The target is a Nif11 domain-containing protein from Gimesia. Its site combines helices and loops, with a hydrophobic patch bordered by many acidic side chains.

Target sequence: MTEKSPDDYREPLSSEAIAALSEEVAELVESCRGIFDQDELAGVDHYLNHNEPEMAFEGLLIDLINANRVPDSFDSDQWKRIAQTAGLPAGGVFDEDIWNKFCIWLEEKQ

Starting design, a 73-residue minibinder: MTPEEEYRQTMREIRREKRREIAARLKGKGPLTEEEKAAADREQQAAVSAAGPPEEADDPPFVRWLEAVQKLQ

Folding the sequences together gives this model.
Amino acid sequence: MTEKSPDDYREPLSSEAIAALSEEVAELVESCRGIFDQDELAGVDHYLNHNEPEMAFEGLLIDLINANRVPDSFDSDQWKRIAQTAGLPAGGVFDEDIWNKFCIWLEEKQ
Amino acid sequence: MTPEEEYRQTMREIRREKRREIAARLKGKGPLTEEEKAAADREQQAAVSAAGPPEEADDPPFVRWLEAVQKLQ
Repeated sequence: MTEKSPDDYREPLSSEAIAALSEEVAELVESCRGIFDQDELAGVDHYLNHNEPEMAFEGLLIDLINANRVPDSFDSDQWKRIAQTAGLPAGGVFDEDIWNKFCIWLEEKQ
Repeated sequence: MTPEEEYRQTMREIRREKRREIAARLKGKGPLTEEEKAAADREQQAAVSAAGPPEEADDPPFVRWLEAVQKLQ
């Protein structure tokens, strides 16, 4: 039996915070349209349209890491801040280790 | 916060936790059969539609990323 540690807990986002996060993630999605086509972004758009910006962002990160590409105007501090707002340091939905993988991947891009 | 906002927030957390449980369970099993993927999609879709049947299921993005995670290092 696996129980969440205190570090896995996160505070649920308010409706206002969800809306703000959705707008920020949508902006990042636009920056990635040179990397991914509409079919590749369909899942990201799906979660944004269903008030799940955290999953949209995590999915986009997984896709970026697998493609090993960044958008031309990539601001890693912006992406880390948004990842923190999405709660990824406490563990993602698809991958509990996504934050660590993202940080390692960013160091490799240096 | 209104009662409607509280309910939506609670439902979001329930869906998130269910999806995390599914992902964690399948991550340790290795490659998924098509039957397992379809079952996972149906399970998470039920959690998404907790108040009623799913409105649509055009594409199961959840399962796509469960597969994509296997490629991460």

The binder's arginine-rich helix 1 faces target Glu52, Glu54 and the loop from Gly91 to Phe94. Its helix 3 lies against target Tyr47, Ile62, Asp63 and Phe94. All structures and effects on binding described here come from computational prediction, with none measured in a laboratory. Each variant changes the running best, initially the starting design, and its changes carry forward only if it outperforms that design.

What does V69A do in helix 3?

Prediction: It ties with the running best in silico. Binder Val69 touches target Ile62, Phe94 and Asp95, whereas alanine reaches only Phe94. The extra packing appears dispensable.

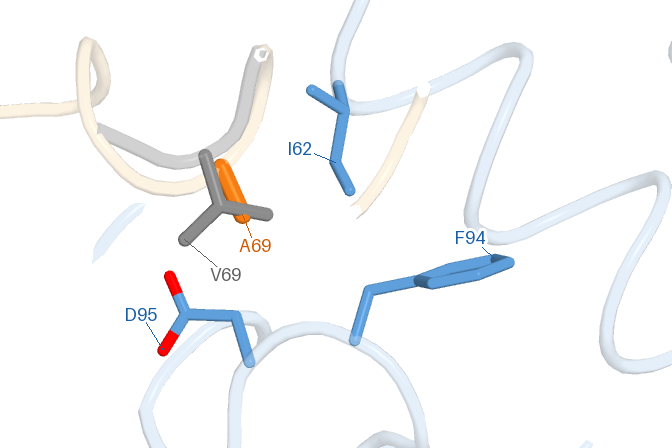
V69A, with the old side chain in gray, the new one in orange, and target Ile62, Phe94 and Asp95 in blue. These views use one predicted model apiece and draw its polar contacts as dashes; the text counts only contacts that most of the models share.

How does R20L fare in helix 1?

Prediction: Computed performance is about unchanged. Leucine keeps the contact with target Val93 but gives up arginine's hydrogen bonds to the backbone of Gly91 and Gly92, suggesting that those bonds are not essential.

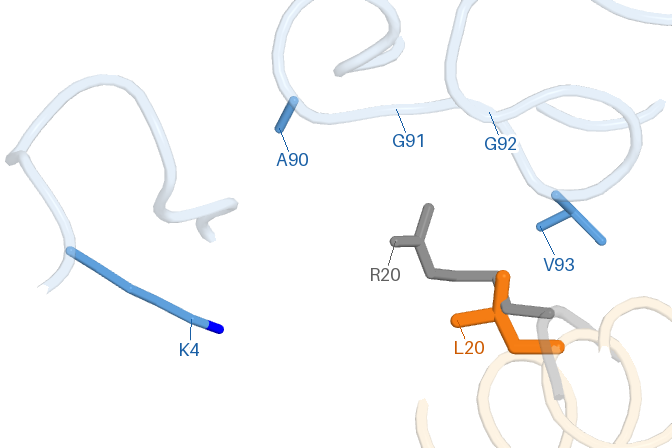
R20L beside target Gly91, Gly92 and Val93.

What follows from V69F?

Prediction: This variant underperforms in silico. The ring reaches target Ile98 and Lys101 but leaves Phe94, and binder Leu72 loses target Ile62 and Lys101. Since alanine is tolerated here, the likely problem is bulk that disturbs neighboring packing.

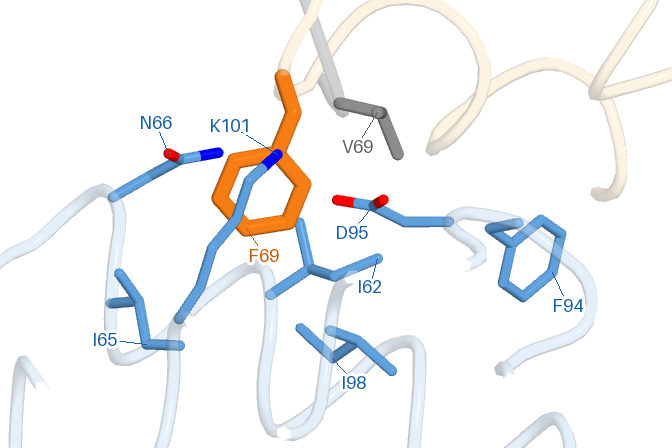
V69F among target Ile62, Phe94, Asp95, Ile98 and Lys101.

What is the effect of L66N in helix 3?

Prediction: It underperforms the running best in silico. Both side chains only graze target Phe94, so direct contacts explain little. Binder Met-free helix 1 aside, the effect may be indirect: binder Ala23 loses target Phe94, and binder Phe62 loses its backbone hydrogen bond to target Tyr47.

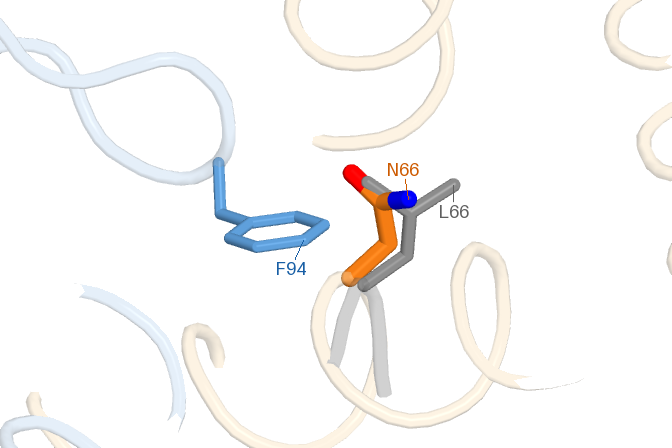
L66N near target Phe94.

How does helix 1 respond to R19P?

Prediction: In silico, the variant underperforms. Arginine forms a salt bridge with target Glu52 and rests against Met55, while proline touches only Val93. Proline also lacks the amide hydrogen that a helix uses, so both charge loss and distortion may contribute.

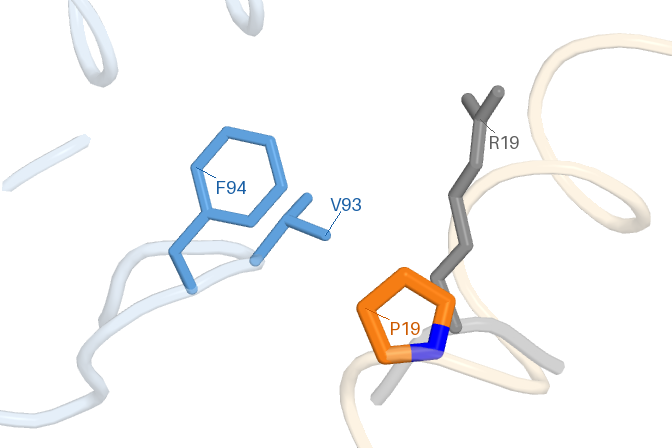
R19P near target Val93 and Phe94, with the old binder laid onto the new pose.

What happens with A23M in helix 1?

Prediction: It outperforms in silico, and A23M joins the running best. Both residues contact target Phe94, but the longer, flexible methionine may fit the ring more closely. Contacts also shift in a binder loop: the Asp58 backbone hydrogen-bonds to target His46, and binder Pro60 replaces Pro61 against target Gly43 and His46.

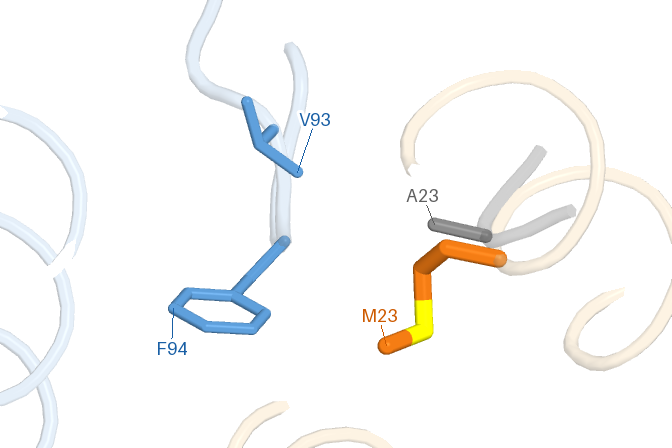
A23M beside target Val93 and Phe94.

What does R12E do in helix 1?

Prediction: The variant underperforms by a wide margin in silico. Binder Arg12 forms salt bridges with target Glu52 and Glu54, touches Ile18 and hydrogen-bonds to the Asn51 backbone. Glutamate merely brushes Asn51, and its negative charge probably suits this acidic patch poorly.

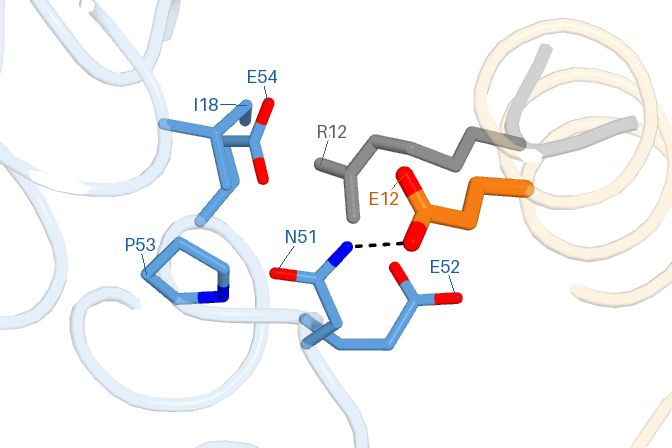
R12E with target Ile18, Asn51, Glu52 and Glu54.

How do R15E and R64I fare together?

Prediction: The pair strongly underperforms in silico. At binder position 15 in helix 1, a salt bridge with target Glu52 becomes a meeting of like charges. In helix 3, isoleucine gives up the salt bridge to target Asp63 and the hydrogen bond to the Glu40 backbone. Either change could be responsible, or both.

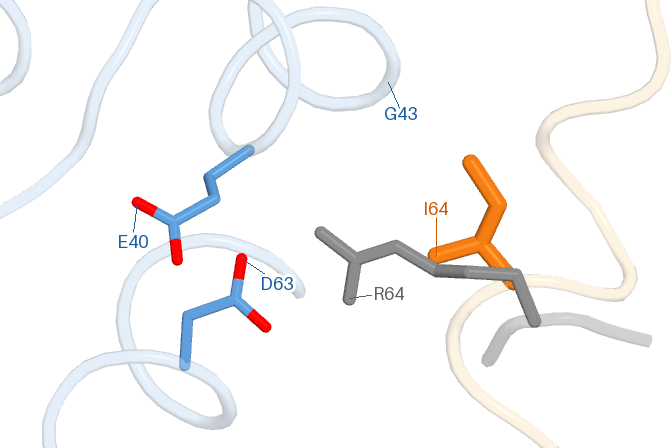
R64I near target Glu40, Gly43 and Asp63.

What comes of P61G at the start of helix 3?

Prediction: This variant outperforms in silico, so P61G is carried forward with A23M. Binder Pro61 has no lasting target contact in the running best, and glycine only skims target Gly43 and Tyr47. Added flexibility may let its neighbors settle: the binder Phe62 backbone gains a hydrogen bond to target Tyr47, and binder Trp65 gains one to the backbone of target Gly59.

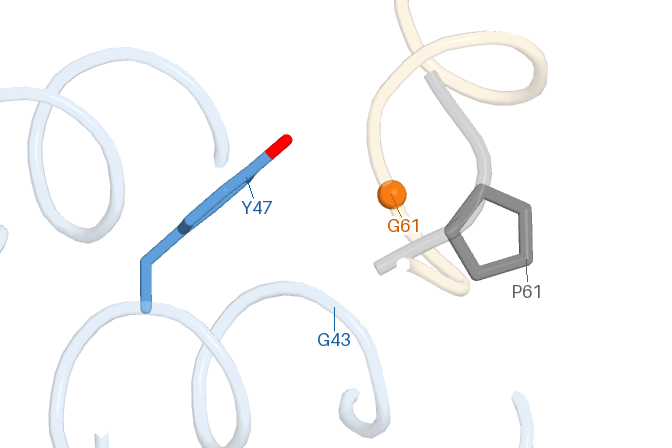
P61G near target Gly43 and Tyr47, with the old binder laid onto the new pose.

What is the effect of K27F in the loop after helix 1?

Prediction: It underperforms heavily in silico. Lysine hydrogen-bonds to the backbone of target Phe94, whereas phenylalanine finds no stable partner. The pose shifts, and binder Arg12 and Glu13 lose salt bridges to target Glu52 and Arg10, respectively. The lysine may help hold helix 1 in place.

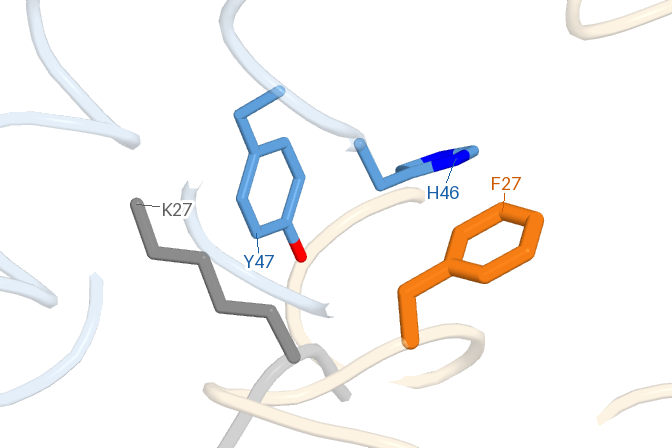
K27F with target His46 and Tyr47, the old binder laid onto the new pose.

How does F62L fare in helix 3?

Prediction: In silico, it greatly underperforms the running best. Leucine gains contact with target Phe94, but the backbone hydrogen bond to target Tyr47 disappears, and binder Trp65 loses its hold on target Asp63. The phenylalanine ring may help position the surrounding residues.

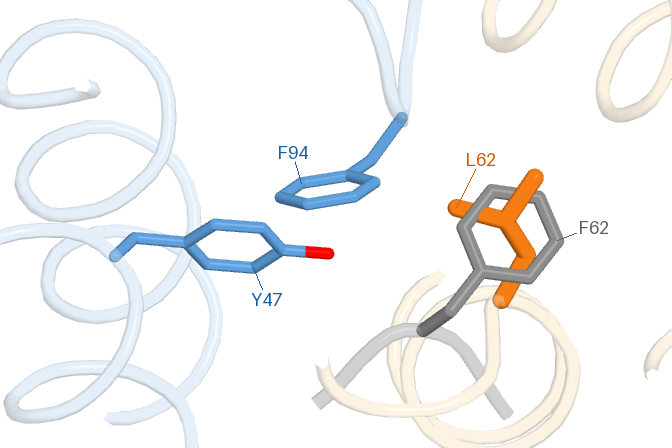
F62L with target Tyr47 and Phe94.

What happens when W65Y is paired with Q73R?

Prediction: The variant is about level with the running best in silico. In helix 3, tyrosine keeps tryptophan's hydrogen bond to target Asp63 and most of its packing, but loses Gly43, Val44 and the bond to the Gly59 backbone. At the binder's tip, either residue 73 hardly reaches target Lys101.

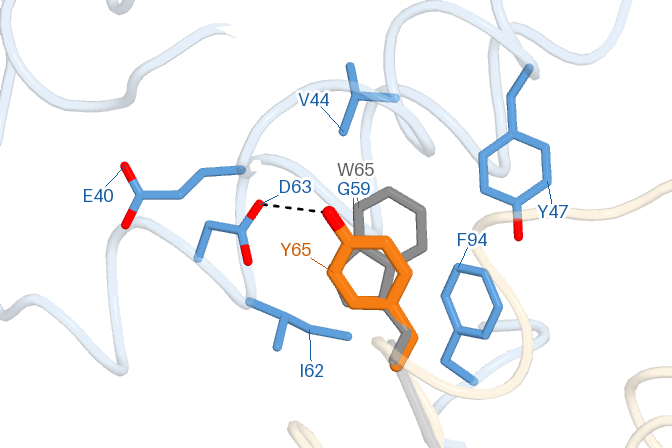
W65Y among target Tyr47, Gly59, Ile62, Asp63 and Phe94.

What about E56D together with W65Y?

Prediction: The computed result is again roughly a tie. Binder Asp56 gives its loop a new contact with target His50, and binder Tyr65 keeps the same subset of tryptophan's contacts as before. An added contact need not improve a design.

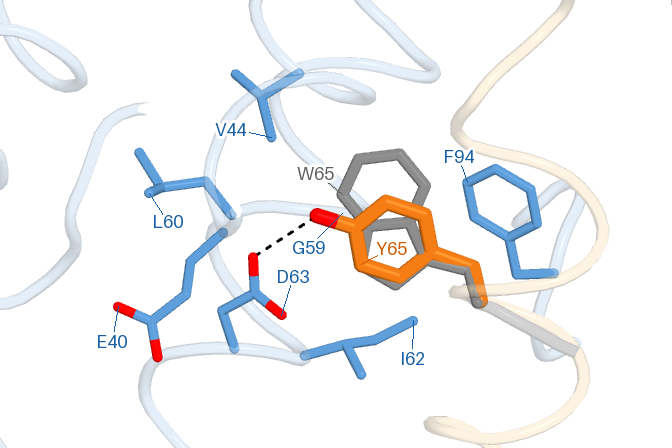
W65Y with target Val44, Gly59, Ile62, Asp63 and Phe94.

What does R20Y do?

Prediction: It underperforms sharply in silico. In the running best, binder Arg20 simply rests on target Val93. Tyrosine adds contact with Gly92 and a hydrogen bond to the Gly91 backbone, but binder Gln9 and Glu13 lose contacts with target Pro12 and Arg10. As leucine is tolerated in the starting design, the rigid ring may be unsettling helix 1.

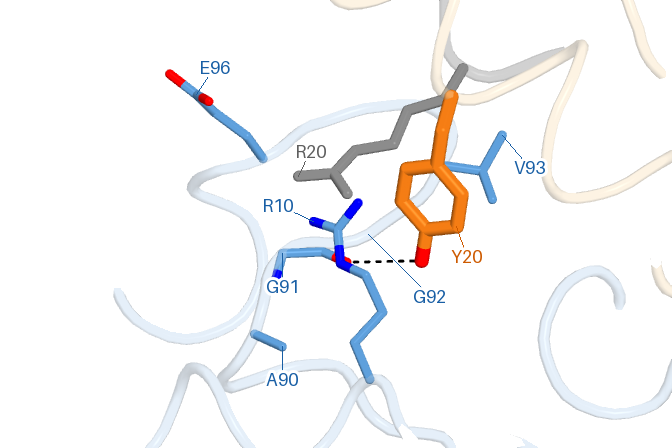
R20Y beside target Gly91, Gly92 and Val93.

How does K71R fare in helix 3?

Prediction: It makes no clear difference in silico. Both positively charged side chains make only glancing contact with target Asn66, consistent with a peripheral position.

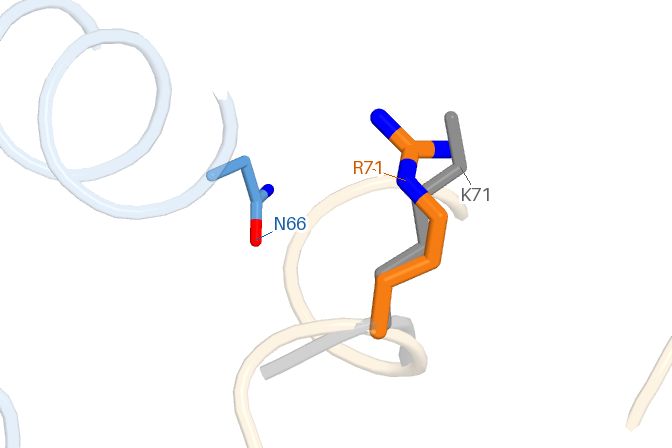
K71R near target Asn66.

What follows from combining K27N and V69I?

Prediction: Together they underperform by a large margin in silico. Binder Asn27 loses the hydrogen bond to the backbone of target Phe94, while binder Ile69 adds packing against target Ile62 and Asp95. The result resembles that of K27F, which makes the missing lysine a suspect, but this variant cannot separate the changes.

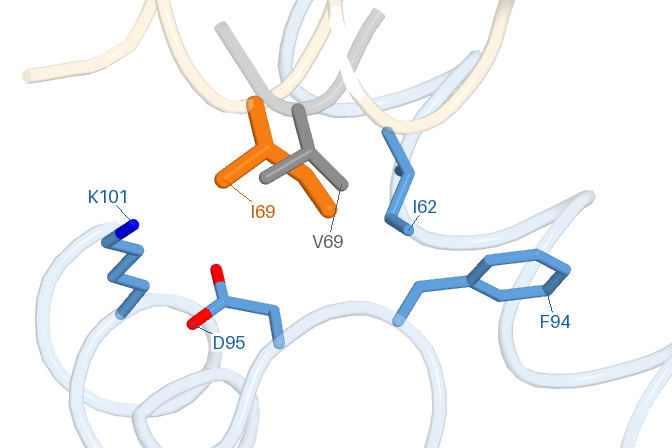
V69I among target Ile62, Phe94, Asp95 and Lys101.

What happens when Q44Y accompanies W65Y?

Prediction: The pair outperforms in silico, and both changes are kept. Binder position 44, in helix 2, has no persistent target contact before or after, and binder Tyr65 makes the same contacts as in the earlier pairings. Elsewhere, binder Lys27 gains a salt bridge to target Asp97, and binder Arg19 reaches target Val93. The earlier ties hint at an indirect role for Q44Y, but neither change is tested alone and the contacts leave the gain largely unexplained.

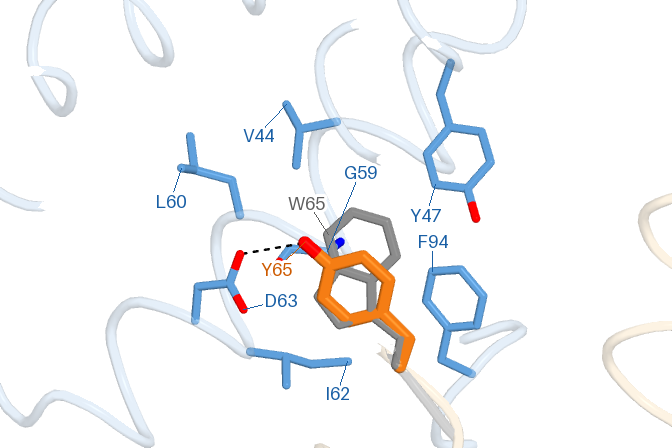
W65Y surrounded by target Val44, Tyr47, Gly59, Ile62, Asp63 and Phe94.

The overall best design carries A23M, Q44Y, P61G and W65Y, and it far outperforms the starting design in silico.

Final sequence: MTPEEEYRQTMREIRREKRREIMARLKGKGPLTEEEKAAADREYQAAVSAAGPPEEADDPGFVRYLEAVQKLQ

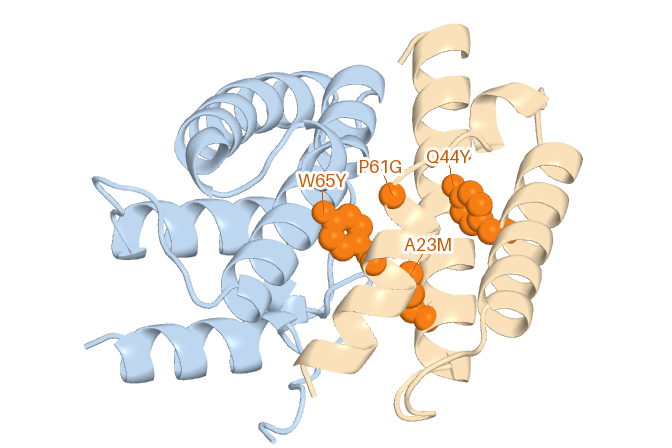
The final complex, with the target in pale blue, the binder in pale orange and the side chains that differ from the start as orange spheres.

For this target, the predictions favor a binder that offers positive charge to the acidic border and nonpolar surface to the patch around target Phe94. On binder helix 1, that means arginines at 12, 15 and 19, near target Glu52, and methionine at 23 against target Phe94. In the following binder loop they favor Lys27, which ends up paired with target Glu96 and Asp97.

On binder helix 3, they favor glycine at 61, phenylalanine at 62, leucine at 66 and a small side chain at 69. Position 65 suits an aromatic residue that can also hydrogen-bond to target Asp63. Binder Arg64 pairs with that same aspartate and binder Leu72 covers target Ile62 and Ile65, though neither contribution is isolated.

The predictions argue against acidic residues facing target Glu52, proline at binder position 19, and aromatic rings at binder positions 20, 27 and 69, even where a ring adds contacts of its own.